The target is a HEAT repeat domain-containing protein from Bacteroidota, possibly one domain of a longer chain. HEAT repeats are pairs of helices stacked side by side. The binder is a nanobody, a single antibody domain that reaches its target mostly through three loops, CDR1 to CDR3. Both chains are numbered sequentially as shown.

Target: MIKSDAKLKNIISVFSSGNKKLIAEAIDLLRDEQPFEGVIGLLVSLYDQTGNDDIKRAVESFMNDLKDQAVVPEVISEIRKGWKPQTISMLVSSCWQSGLNYSTHSSDLADVFIEGDYVTAVECMTVIEEFINEVSRNEKDEIIRKIEKSHFPPGSEKTALTAELISILKS

Starting binder: QVQLQESGGGLVQAGGSLRLSCAASGNISNFIAMGWYRQAPGKEREFVAGILNGLIAYADSVKGRFTISRDNAKNTVYLQMNSLKPEDTAVYYCAALGAVDLSSYWGQGTQVTVSS

Here is the predicted structure of the unmutated complex.
């Protein structure tokens, strides 16, 4: 990620304005640039806290358009924070929508599948399916053991989803 | 009804130090940004230092001399001002941006006067 004092000063100035339209436009402009250090954390925090739908859509579009593979560890780190369920599901959705390669984080995605709500679990399974052929047999087996230990109650909304994910990992 | 209250201003000799504090109170639970601006007589208000979700920036004129910090538990932002110069003389305003409502909040200002 590229550090830029001038860019950071501009973003702080725009945010300090309190003008929601200008803030959304500034976020949209970031989609065309290499992310500066800390911008993902800023935008995720904003998404999680704001009630403004235009700002949320701008952040979602930014996350879905990420192009730099170097950001993958930071996105995973944000997913593992205690954000609200909607924020976590948006971040996991970005993992497959951006087209970046998350195969080295299959264990993290399995944890999020187990811990998250139904929507988040569906998104996690979609991401895992996108890179399943890049995950080693040993890693697949580790994920299966992890999921089997979780023991969702019978009739849980995630029961069928869990069975489907285990089937995919075994094939 | 969010209120920002600055403190710590005053008269200081050139080369001296001051520490400004800005405490927030009211119904807002979180600020995504807090910072400091200043306005000298006859001049426009200018950015001094800001924290936006942990990202910090300074005006070029204060880099290396001023340090901004934040205590999230107290909803308080600080500005440590070292090596003060007469041109730092201004009213210093605290500003904050609400994370939920994205509204700007401003304090009433505190006078800093640096004598030669």
């Amino acid at each position: 990620m590229i550090k830029s004092d001038a860019k950071l000063k501009n973003i702080i100035s725009v945010f300090s304005s309190g003008n929601k339209k200008l803030i959304a436009e500034a976020i949209d402009l970031l989609r065309d640039e290499q992310p500066f250090e800390g911008v993902i954390g800023l935008l995720v925090s904003l998404y999680d806290q704001t009630g403004n739908d235009d700002i949320k859509r701008a952040v979602e579009s930014f996350m879905n358009d990420l192009k730099d593979q170097a950001v993958v560890p930071e996105v995973i780190s944000e997913i593992r924070k205690g954000w609200k369920p909607q924020t976590i599901s948006m971040l996991v959705s970005s993992c497959w929508q951006s087209g970046l390669n998350y195969s080295t984080h299959s264990s993290d995605l399995a944890d999020v599948f187990i811990e998250g709500d139904y929507v988040t679990a569906v998104e996690c399974m979609t991401v895992i399916e996108e890179f399943i052929n890049e995950v080693s047999r040993n890693e697949k087996d580790e994920i299966i053991r992890k999921i089997e230990k979780s023991h969702f109650p019978p009739g849980s909304e995630k029961t069928a989803l869990t069975a489907e994910l285990i089937s995919i990992l075994k094939s | 009804q969010v209120q920002l209250q600055e403190s710590g201003g005053g008269l200081v000799q050139a080369g001296g130090s001051l520490r400004l504090s800005c405490a927030a109170s009211g119904n807002i639970s979180n600020f995504i940004a807090m910072g400091w601006y200043r306005q000298a007589p006859g001049k426009e208000r200018e950015f001094v230092a800001g924290i936006l979700n942990g990202l910090i920036a300074y005006a070029d004129s204060v880099k290396g001399r001023f340090t901004i910090s934040r205590d999230n538990a107290k909803n308080t932002v600080y500005l440590q001002m070292n090596s003060l110069k007469p041109e730092d003389t201004a009213v210093y305003y605290c500003a904050a941006l609400g994370a939920v409502d994205l509204s700007s909040y401003w304090g009433q200002g505190t006078q800093v006067t640096v004598s030669s």

Every structure and every outcome here is computed from modelled interfaces; nothing has been measured in a lab.

In the starting model, the binder lies across target helices lined with L8, I12, F15, L42 and L46. CDR1 places I32 on L42 and L46. CDR2 places L52 and L55 on the nonpolar surface, while N53 hydrogen-bonds to S45 and the backbone of G41. CDR3 runs past K20, T50 and I55. At the edge, the binder's K63 and D60 form salt bridges with the target's D5 and K9.

Each variant below is compared with the template, meaning the best design so far.

## G98D, L102G and S104N

Would G98D, L102G and S104N, all in CDR3, tighten or loosen the predicted grip on the target? In the template, G98 has no steady contact, L102 packs against K20 and I55, and S104 hydrogen-bonds to the backbone of S16 and G18.

Loosen it, by a large predicted margin, so the template stays. G102 keeps only a backbone hydrogen bond to K20, and N104 packs on G18 without the old hydrogen bonds. The likely reason is that glycine has no side chain to cover I55, though the three mutations can't be separated.

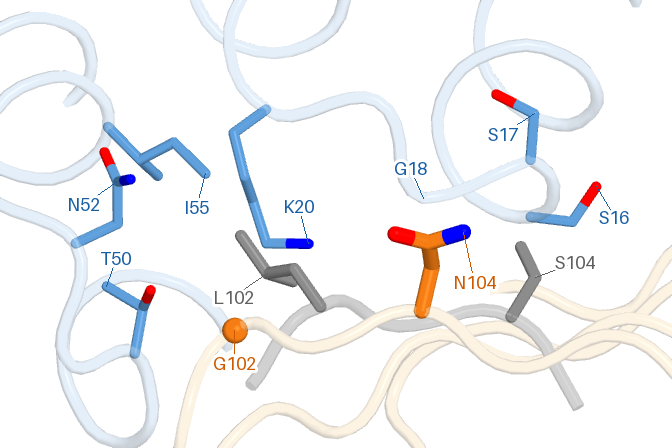
L102G and S104N in CDR3, near the target's S16, G18, K20 and I55. In every panel, a dashed line is a polar contact in that particular model; the text counts only contacts that most of the models share.

## L55E, A57D and L102Q

True or false: L55E, A57D and L102Q make the nanobody a weaker predicted binder. In the template, L55 sits on L8, F36 and G38, A57 on L8 and K9, and L102 on K20 and I55.

True; it is predicted to become much weaker, and the template is kept. The model finds no dependable pose, so there are no new contacts to read. A plausible reason is that two acids and a polar amide replace nonpolar side chains beside L8 and I55.

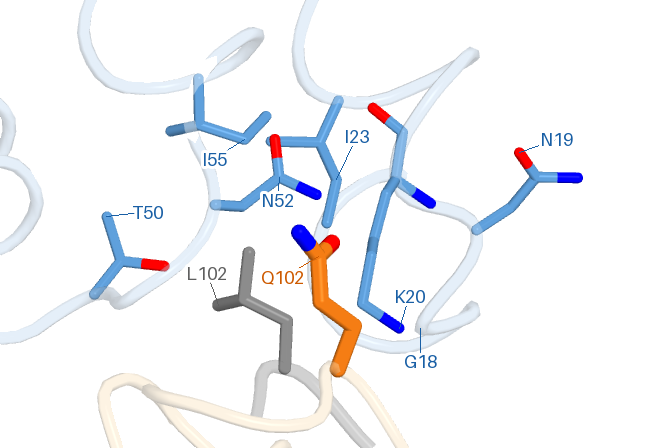
L102Q, laid onto the earlier design's pose, near the target's K20, I23 and I55.

## I32L, V100E and L102I

Please excuse the basic question, but what do I32L, V100E and L102I do to predicted affinity for the target? I32 packs on L42 and L46, and L102 on K20 and I55. V100 holds T50 and G51 through its own backbone.

They raise it, and all three carry forward into the template. L32 now also reaches F15, I102 adds T50, and E100 keeps both backbone hydrogen bonds. The extra nonpolar contact at position 32 may help, but no single mutation can claim the gain.

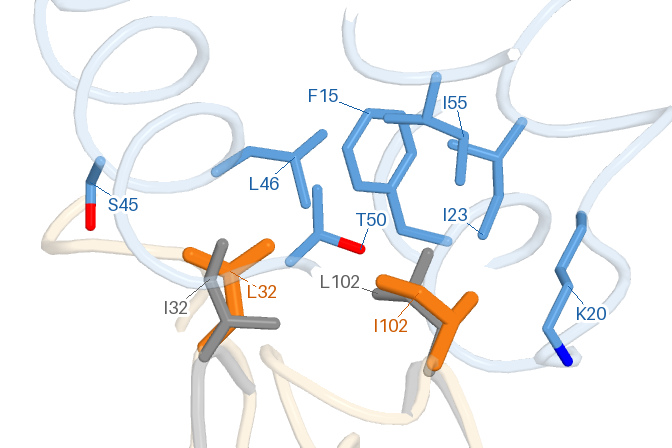
I32L and L102I, near the target's F15, L46, K20, T50 and I55.

## N30S, L55R and I102Y

Categorise N30S, L55R and I102Y: affinity-enhancing, affinity-reducing or affinity-neutral? N30 only grazes Q49, L55 packs on L8 and G38, and the new I102 covers K20, T50 and I55.

Affinity-reducing, by prediction, and strongly so; the template is unchanged. Y102 actually gains I23 and N52. But R55 makes only slight contact with L8, I12 and G38, and L32 loses F15 and L42. A charged arginine probably suits nonpolar L8 poorly, which may outweigh what the tyrosine adds.

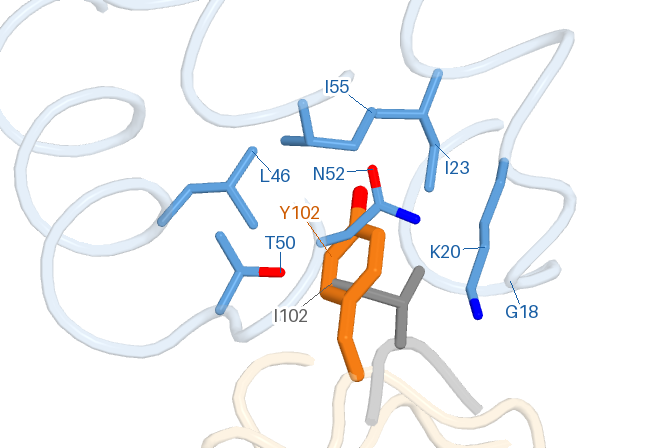
I102Y in CDR3, near the target's K20, I23, T50, N52 and I55.

## L52A and S104G

Would L52A and S104G tighten or loosen the predicted grip? L52 packs on I11, I12, F15 and L42, and S104 hydrogen-bonds to the backbone of S16, S17 and G18. Both mutations trim the side chain.

Tighten it, and both become part of the template. A52 makes only light contact with I12 and L42, and G104 with S17 and G18. Meanwhile A33 now packs on F15 and S16, and Y37 gains a hydrogen bond to the backbone of S13. Smaller side chains may let the neighbors settle closer, but the contact list alone doesn't settle it.

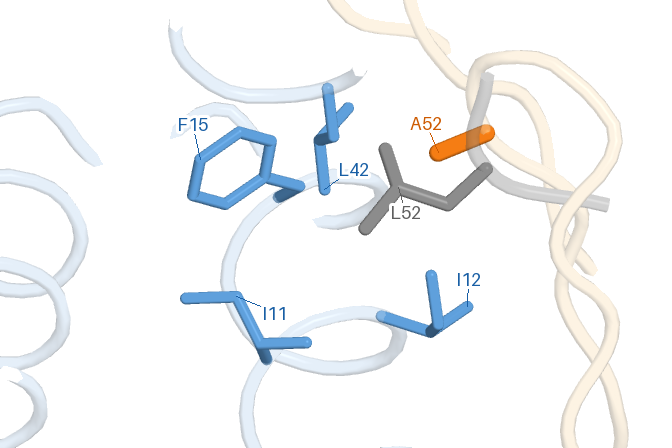
L52A in CDR2, near the target's I11, I12, F15 and L42.

## N30R, I51T, G98E and A99P

True or false: N30R, I51T, G98E and A99P together make a weaker predicted binder. N30 and G98 have no steady contact and I51 just meets I12. A99 packs on Q49 and makes a backbone hydrogen bond to T50.

False; it is predicted to become a stronger binder, and all four mutations are carried forward. Yet the contacts hardly move: P99 does everything A99 did, R30 skims Q49, and E98 still touches nothing steadily. The contacts don't explain this gain, and the variant doesn't show which mutation matters.

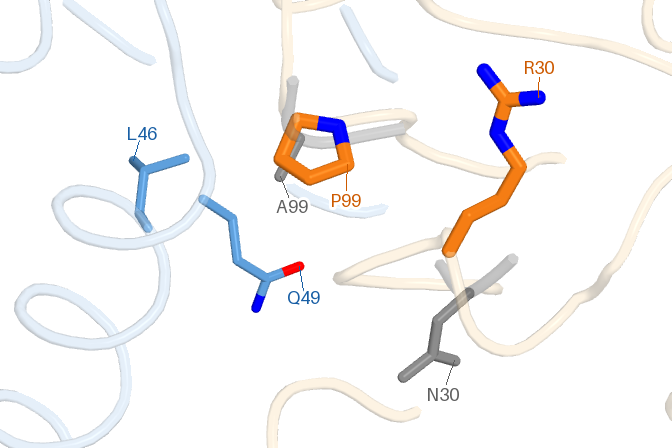
N30R and A99P, near the target's L46 and Q49.

## G35R, I56T, Y58D and G104T

Please excuse another basic question, but what do G35R, I56T, Y58D and G104T do to predicted affinity? G35 lies close to S16, I56 to L8 and I12, and Y58 to K9, all lightly. G104 shares a backbone-to-backbone hydrogen bond with G18.

They reduce it, severely, and the template stands. The model no longer places the binder with any certainty. One likely problem is size: R35 puts a long, charged side chain where glycine had none.

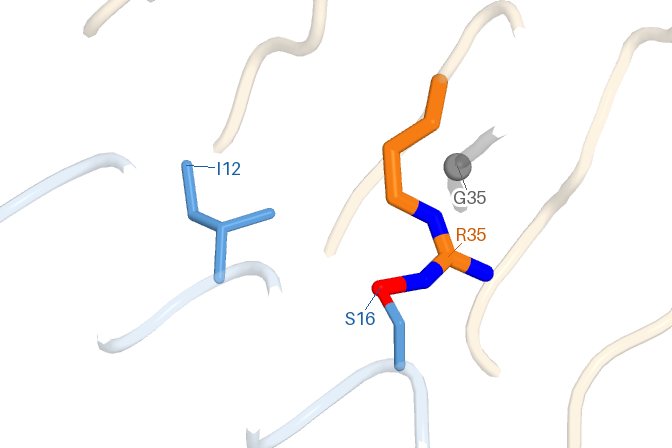
G35R in CDR1, near the target's I12 and S16.

## A52K and G104Y

Categorise A52K and G104Y: enhancing, reducing or neutral for predicted affinity? A52 lightly touches I12 and L42, and G104 pairs with the backbone of G18.

Affinity-reducing, again by a wide predicted margin, so neither is kept. No trustworthy pose emerges. Both mutations swap a tiny residue for a large one, and K52 also brings a charge toward nonpolar I12 and L42. Either could be the cause.

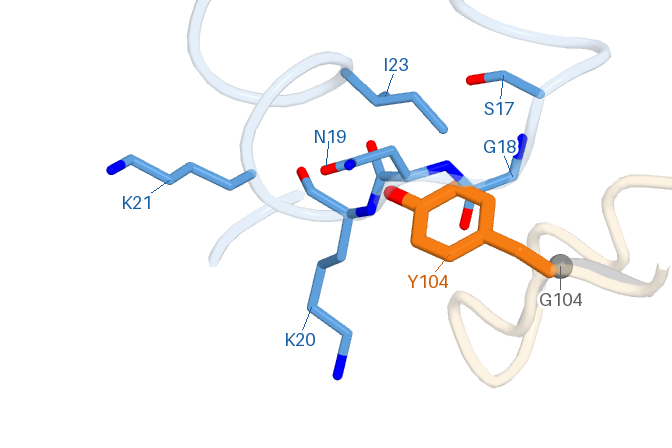
G104Y, laid onto the earlier design's pose, near the target's S17, G18 and K20.

## P99L and I102V

Would P99L and I102V tighten or loosen the predicted grip? P99 packs on Q49 and its backbone bonds to T50. I102 packs on K20, N52 and I55.

Loosen it, by a lot, and the template remains. L99 keeps both of the proline's contacts, while V102 keeps K20 and I55 but loses N52. Valine is smaller than isoleucine, which may account for the lost contact, but so small a change doesn't explain so large a predicted drop.

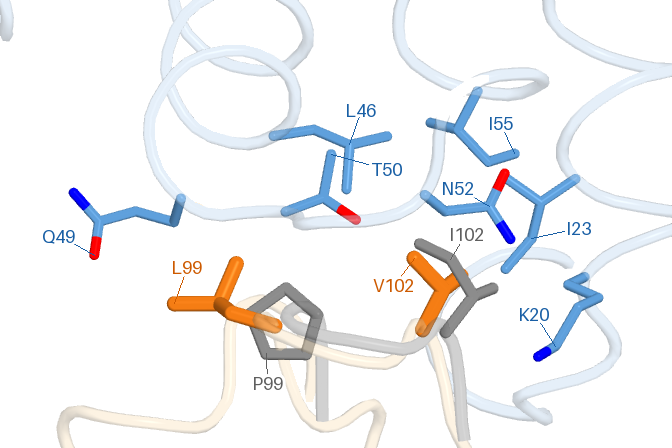
P99L and I102V, near the target's Q49, T50, K20, N52 and I55.

## L32F, G50V, A96G and P99G

True or false: L32F, G50V, A96G and P99G make a weaker predicted binder. L32 packs on F15 and L46, G50 lightly meets I12, A96 lightly meets S16, and P99 covers Q49.

True; it is predicted to become weaker, and the template holds. F32 spreads over I12, F15, L42, S45 and L46, and V50 packs on I12. On the other side, G99 barely reaches Q49 and T50, and A33 leaves F15 and S16. Losing the side chain at 99 may cost more than the phenylalanine brings.

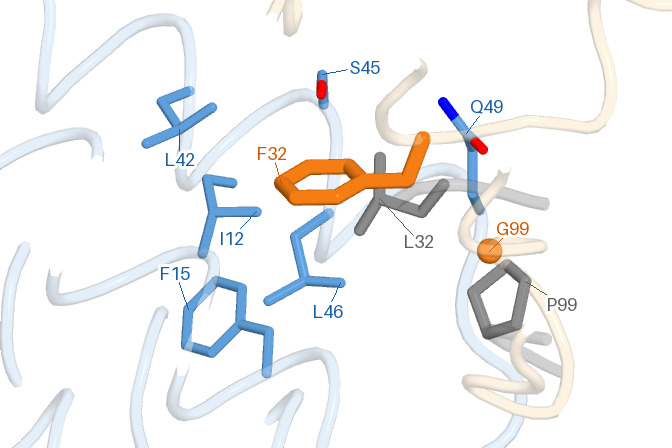
L32F and P99G, near the target's F15, L42, L46 and Q49.

## L97I and E100D

Please excuse the question, but what do L97I and E100D do to predicted affinity? L97 packs on F15, G18 and I23, while E100 makes backbone hydrogen bonds to T50 and G51.

They reduce it sharply, and neither is adopted. I97 loses I23. D100 swaps its T50 bond for one to N52, and G104 loses its bond to G18. A new salt bridge from D101 to K20 doesn't rescue the prediction. The changes are modest in size, so CDR3 seems sensitive here, but the two mutations can't be told apart.

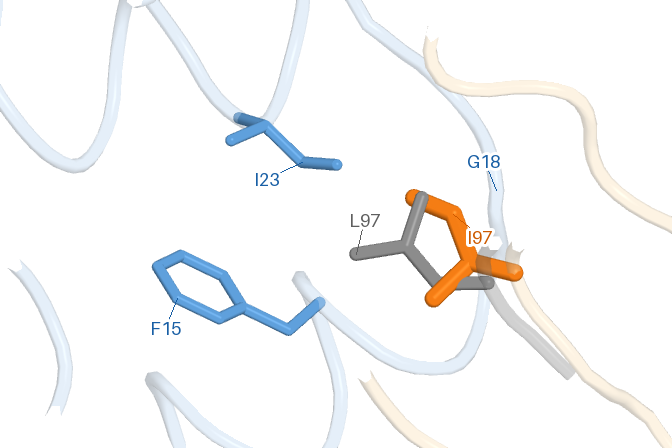
L97I in CDR3, near the target's F15, G18 and I23.

## I56V, A57D and I102W

Categorise I56V, A57D and I102W by predicted effect: enhancing, reducing or neutral? I56 lightly touches L8 and I12, A57 packs on K9 and I12, and I102 on K20, N52 and I55.

Affinity-reducing, as predicted, and the template is kept. W102 adds I23 and L46, a broader aromatic contact. Elsewhere, D57 loses K9, L55 leaves L8, and K63 loses its salt bridge with D5. The losses around CDR2 probably outweigh the tryptophan's gains.

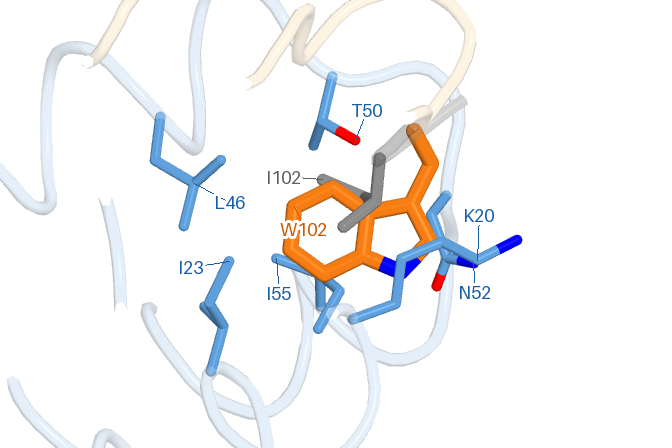
I102W in CDR3, near the target's K20, I23, L46, N52 and I55.

## L55H, I56V and P99Y

Would L55H, I56V and P99Y tighten or loosen the predicted grip? L55 packs on L8 and G38, I56 lightly touches L8 and I12, and P99 packs on Q49.

Loosen it, greatly, so nothing is carried forward. Y99 gains L46 and a hydrogen bond to S45, and H55 and V56 keep their old neighbors. However, Y37 loses hydrogen bonds to S16 and to the backbone of S17. Histidine is more polar than leucine, a likely poorer match for L8, though that is only part of a three-way change.

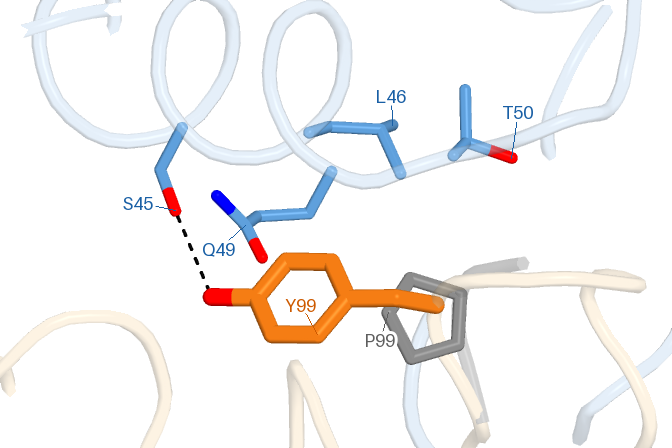
P99Y in CDR3, near the target's S45, L46, Q49 and T50.

## G35L and I56L

True or false: G35L and I56L make a weaker predicted binder. G35 lies lightly against S16, and I56 against L8 and I12.

True; it is predicted to become much weaker, and the template stays. L35 does pack on I12 and S16, but A33 loses F15 and S16, and Y37 loses a hydrogen bond to the backbone of S17. The added bulk at 35 plausibly displaces its neighbors.

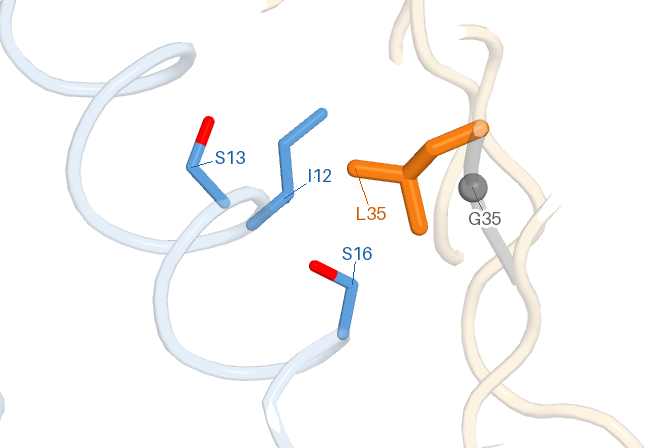
G35L in CDR1, near the target's I12, S13 and S16.

## L32F and A57V

Please excuse the basic question, but what do L32F and A57V do to predicted affinity? L32 packs on F15 and L46, and A57 on K9 and I12.

They leave it about where it was, and the template is retained. F32 adds L42 and S45, and V57 adds L8. Against that, G104 loses its bond to G18, and L97 stops packing there. Larger nonpolar side chains appear tolerable at these two positions, with gains and losses roughly balancing.

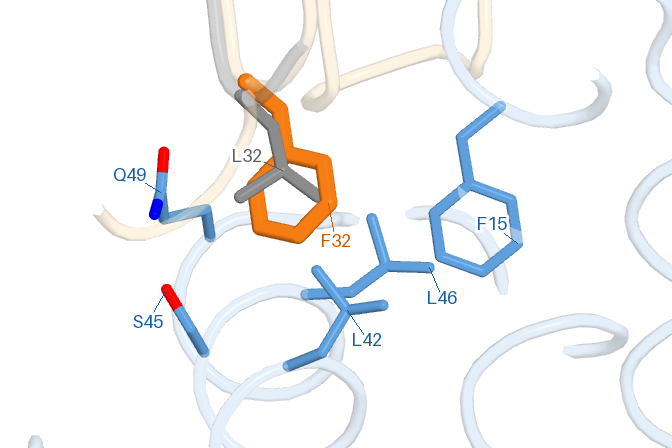
L32F in CDR1, near the target's F15, L42, S45 and L46.

## A33S and P99T

Categorise A33S and P99T: enhancing, reducing or neutral for predicted affinity? A33 packs on F15 and S16, and P99 on Q49.

Affinity-reducing, by prediction, and the template is unchanged. T99 gains L46 and a hydrogen bond to Q49. S33, though, only grazes F15, and Y37 loses its hydrogen bonds to the backbone of S13 and S17. Serine's polarity is probably a poorer fit beside aromatic F15.

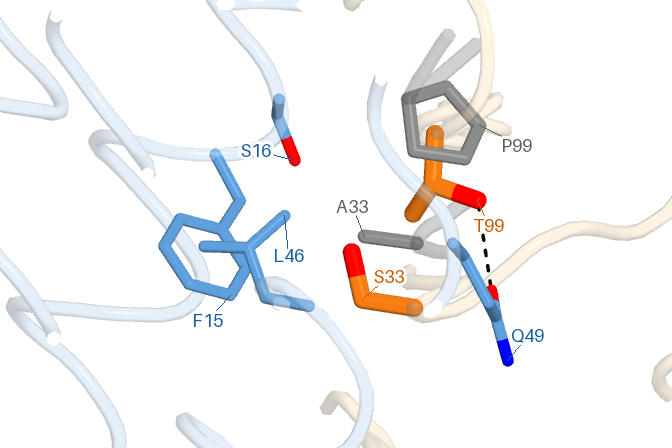
A33S and P99T, near the target's F15, S16, L46 and Q49.

## A33H, G50Y, A57L and G104K

Would A33H, G50Y, A57L and G104K tighten or loosen the predicted grip? A33 packs on F15 and S16, G50 lightly meets I12, A57 packs on K9 and I12, and G104 bonds to the backbone of G18.

Loosen it, by a large margin, and the template stands. New contacts do appear: H33 reaches L42 and S45, Y50 packs on I12, and L57 touches D5 and L8. But L32 gives up F15 and L46 for Q49 and W83, and the G104 bond to G18 is gone. Four larger side chains at once probably force the binder to shift.

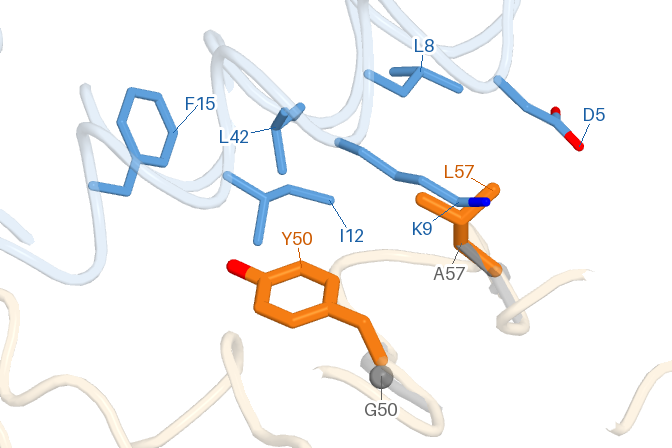
G50Y and A57L, with the old binder laid onto the new pose, near the target's D5, L8, K9 and I12.

## G35L and N53Y

True or false: G35L and N53Y make a weaker predicted binder. G35 lies lightly against S16, while N53 packs on L42 and hydrogen-bonds to the backbone of G41.

True; it is predicted to become much weaker, and the template is kept. The model offers no pose worth trusting. Both replacements are bulkier, and bulk at 35 is a likely contributor, but N53Y isn't tested alone.

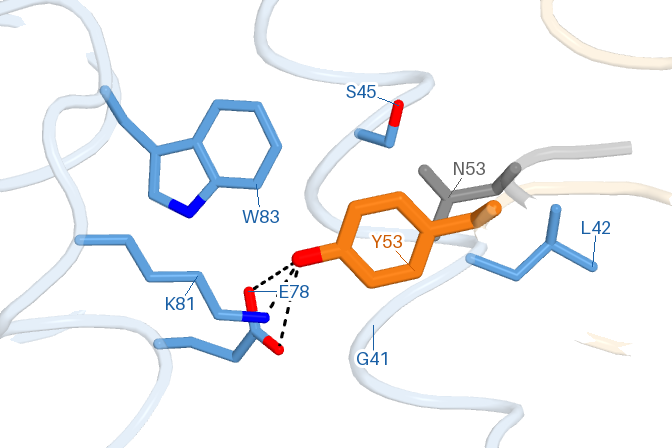
N53Y in CDR2, near the target's G41, L42 and S45.

## Where the design ends up

The best design is the template set by N30R, I51T, G98E and A99P, added to I32L, V100E, L102I, L52A and S104G. It is predicted to be far better than the starting binder, and its modelled interface is confident.

Final binder: QVQLQESGGGLVQAGGSLRLSCAASGNISRFLAMGWYRQAPGKEREFVAGTANGLIAYADSVKGRFTISRDNAKNTVYLQMNSLKPEDTAVYYCAALEPEDISGYWGQGTQVTVSS

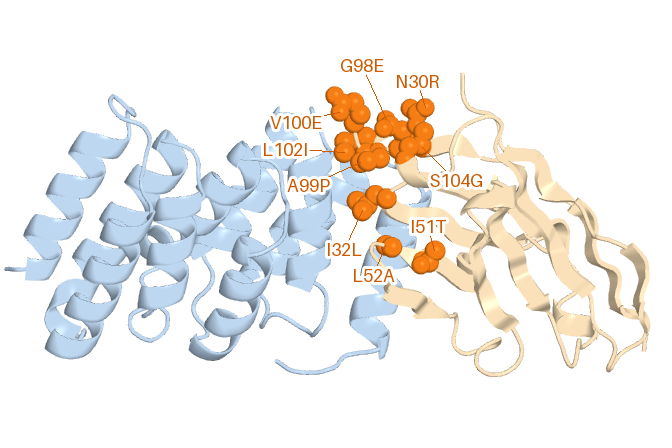
The whole final complex, target pale blue and binder pale orange, with the side chains that differ from the start as orange spheres.

## What this target wants from a binder

The predictions favor a nonpolar center. L32 covers F15 and L46, and phenylalanine there looks tolerable at best. L55 rests on L8, and glutamate, arginine and histidine all appear only in variants that fare much worse. A33 seems best left small and nonpolar, since serine and histidine both come with losses.

They also favor small residues where the chains run close. G35 is never replaced without a large predicted loss. At 104, glycine arrives with a gain, while asparagine, threonine, tyrosine and lysine all come with large losses. At 52, alanine fares well and lysine doesn't.

In CDR3, I102 suits the patch formed by K20, N52 and I55; smaller, polar and aromatic replacements all sit in losing variants. P99 also outlasts every substitute, though the contacts don't say why. L97 and E100 are best left alone, on the evidence of one shared variant.

Finally, the predictions favor keeping the polar anchors: N53 to the backbone of G41, Y37 to S16 and the backbone of S13 and S17, and K63 to D5. What to avoid is charge against the nonpolar helices and bulk in tight spots. More contacts don't guarantee a better prediction. Most of these mutations were tested in groups, so each lesson is a lead to test, not a rule.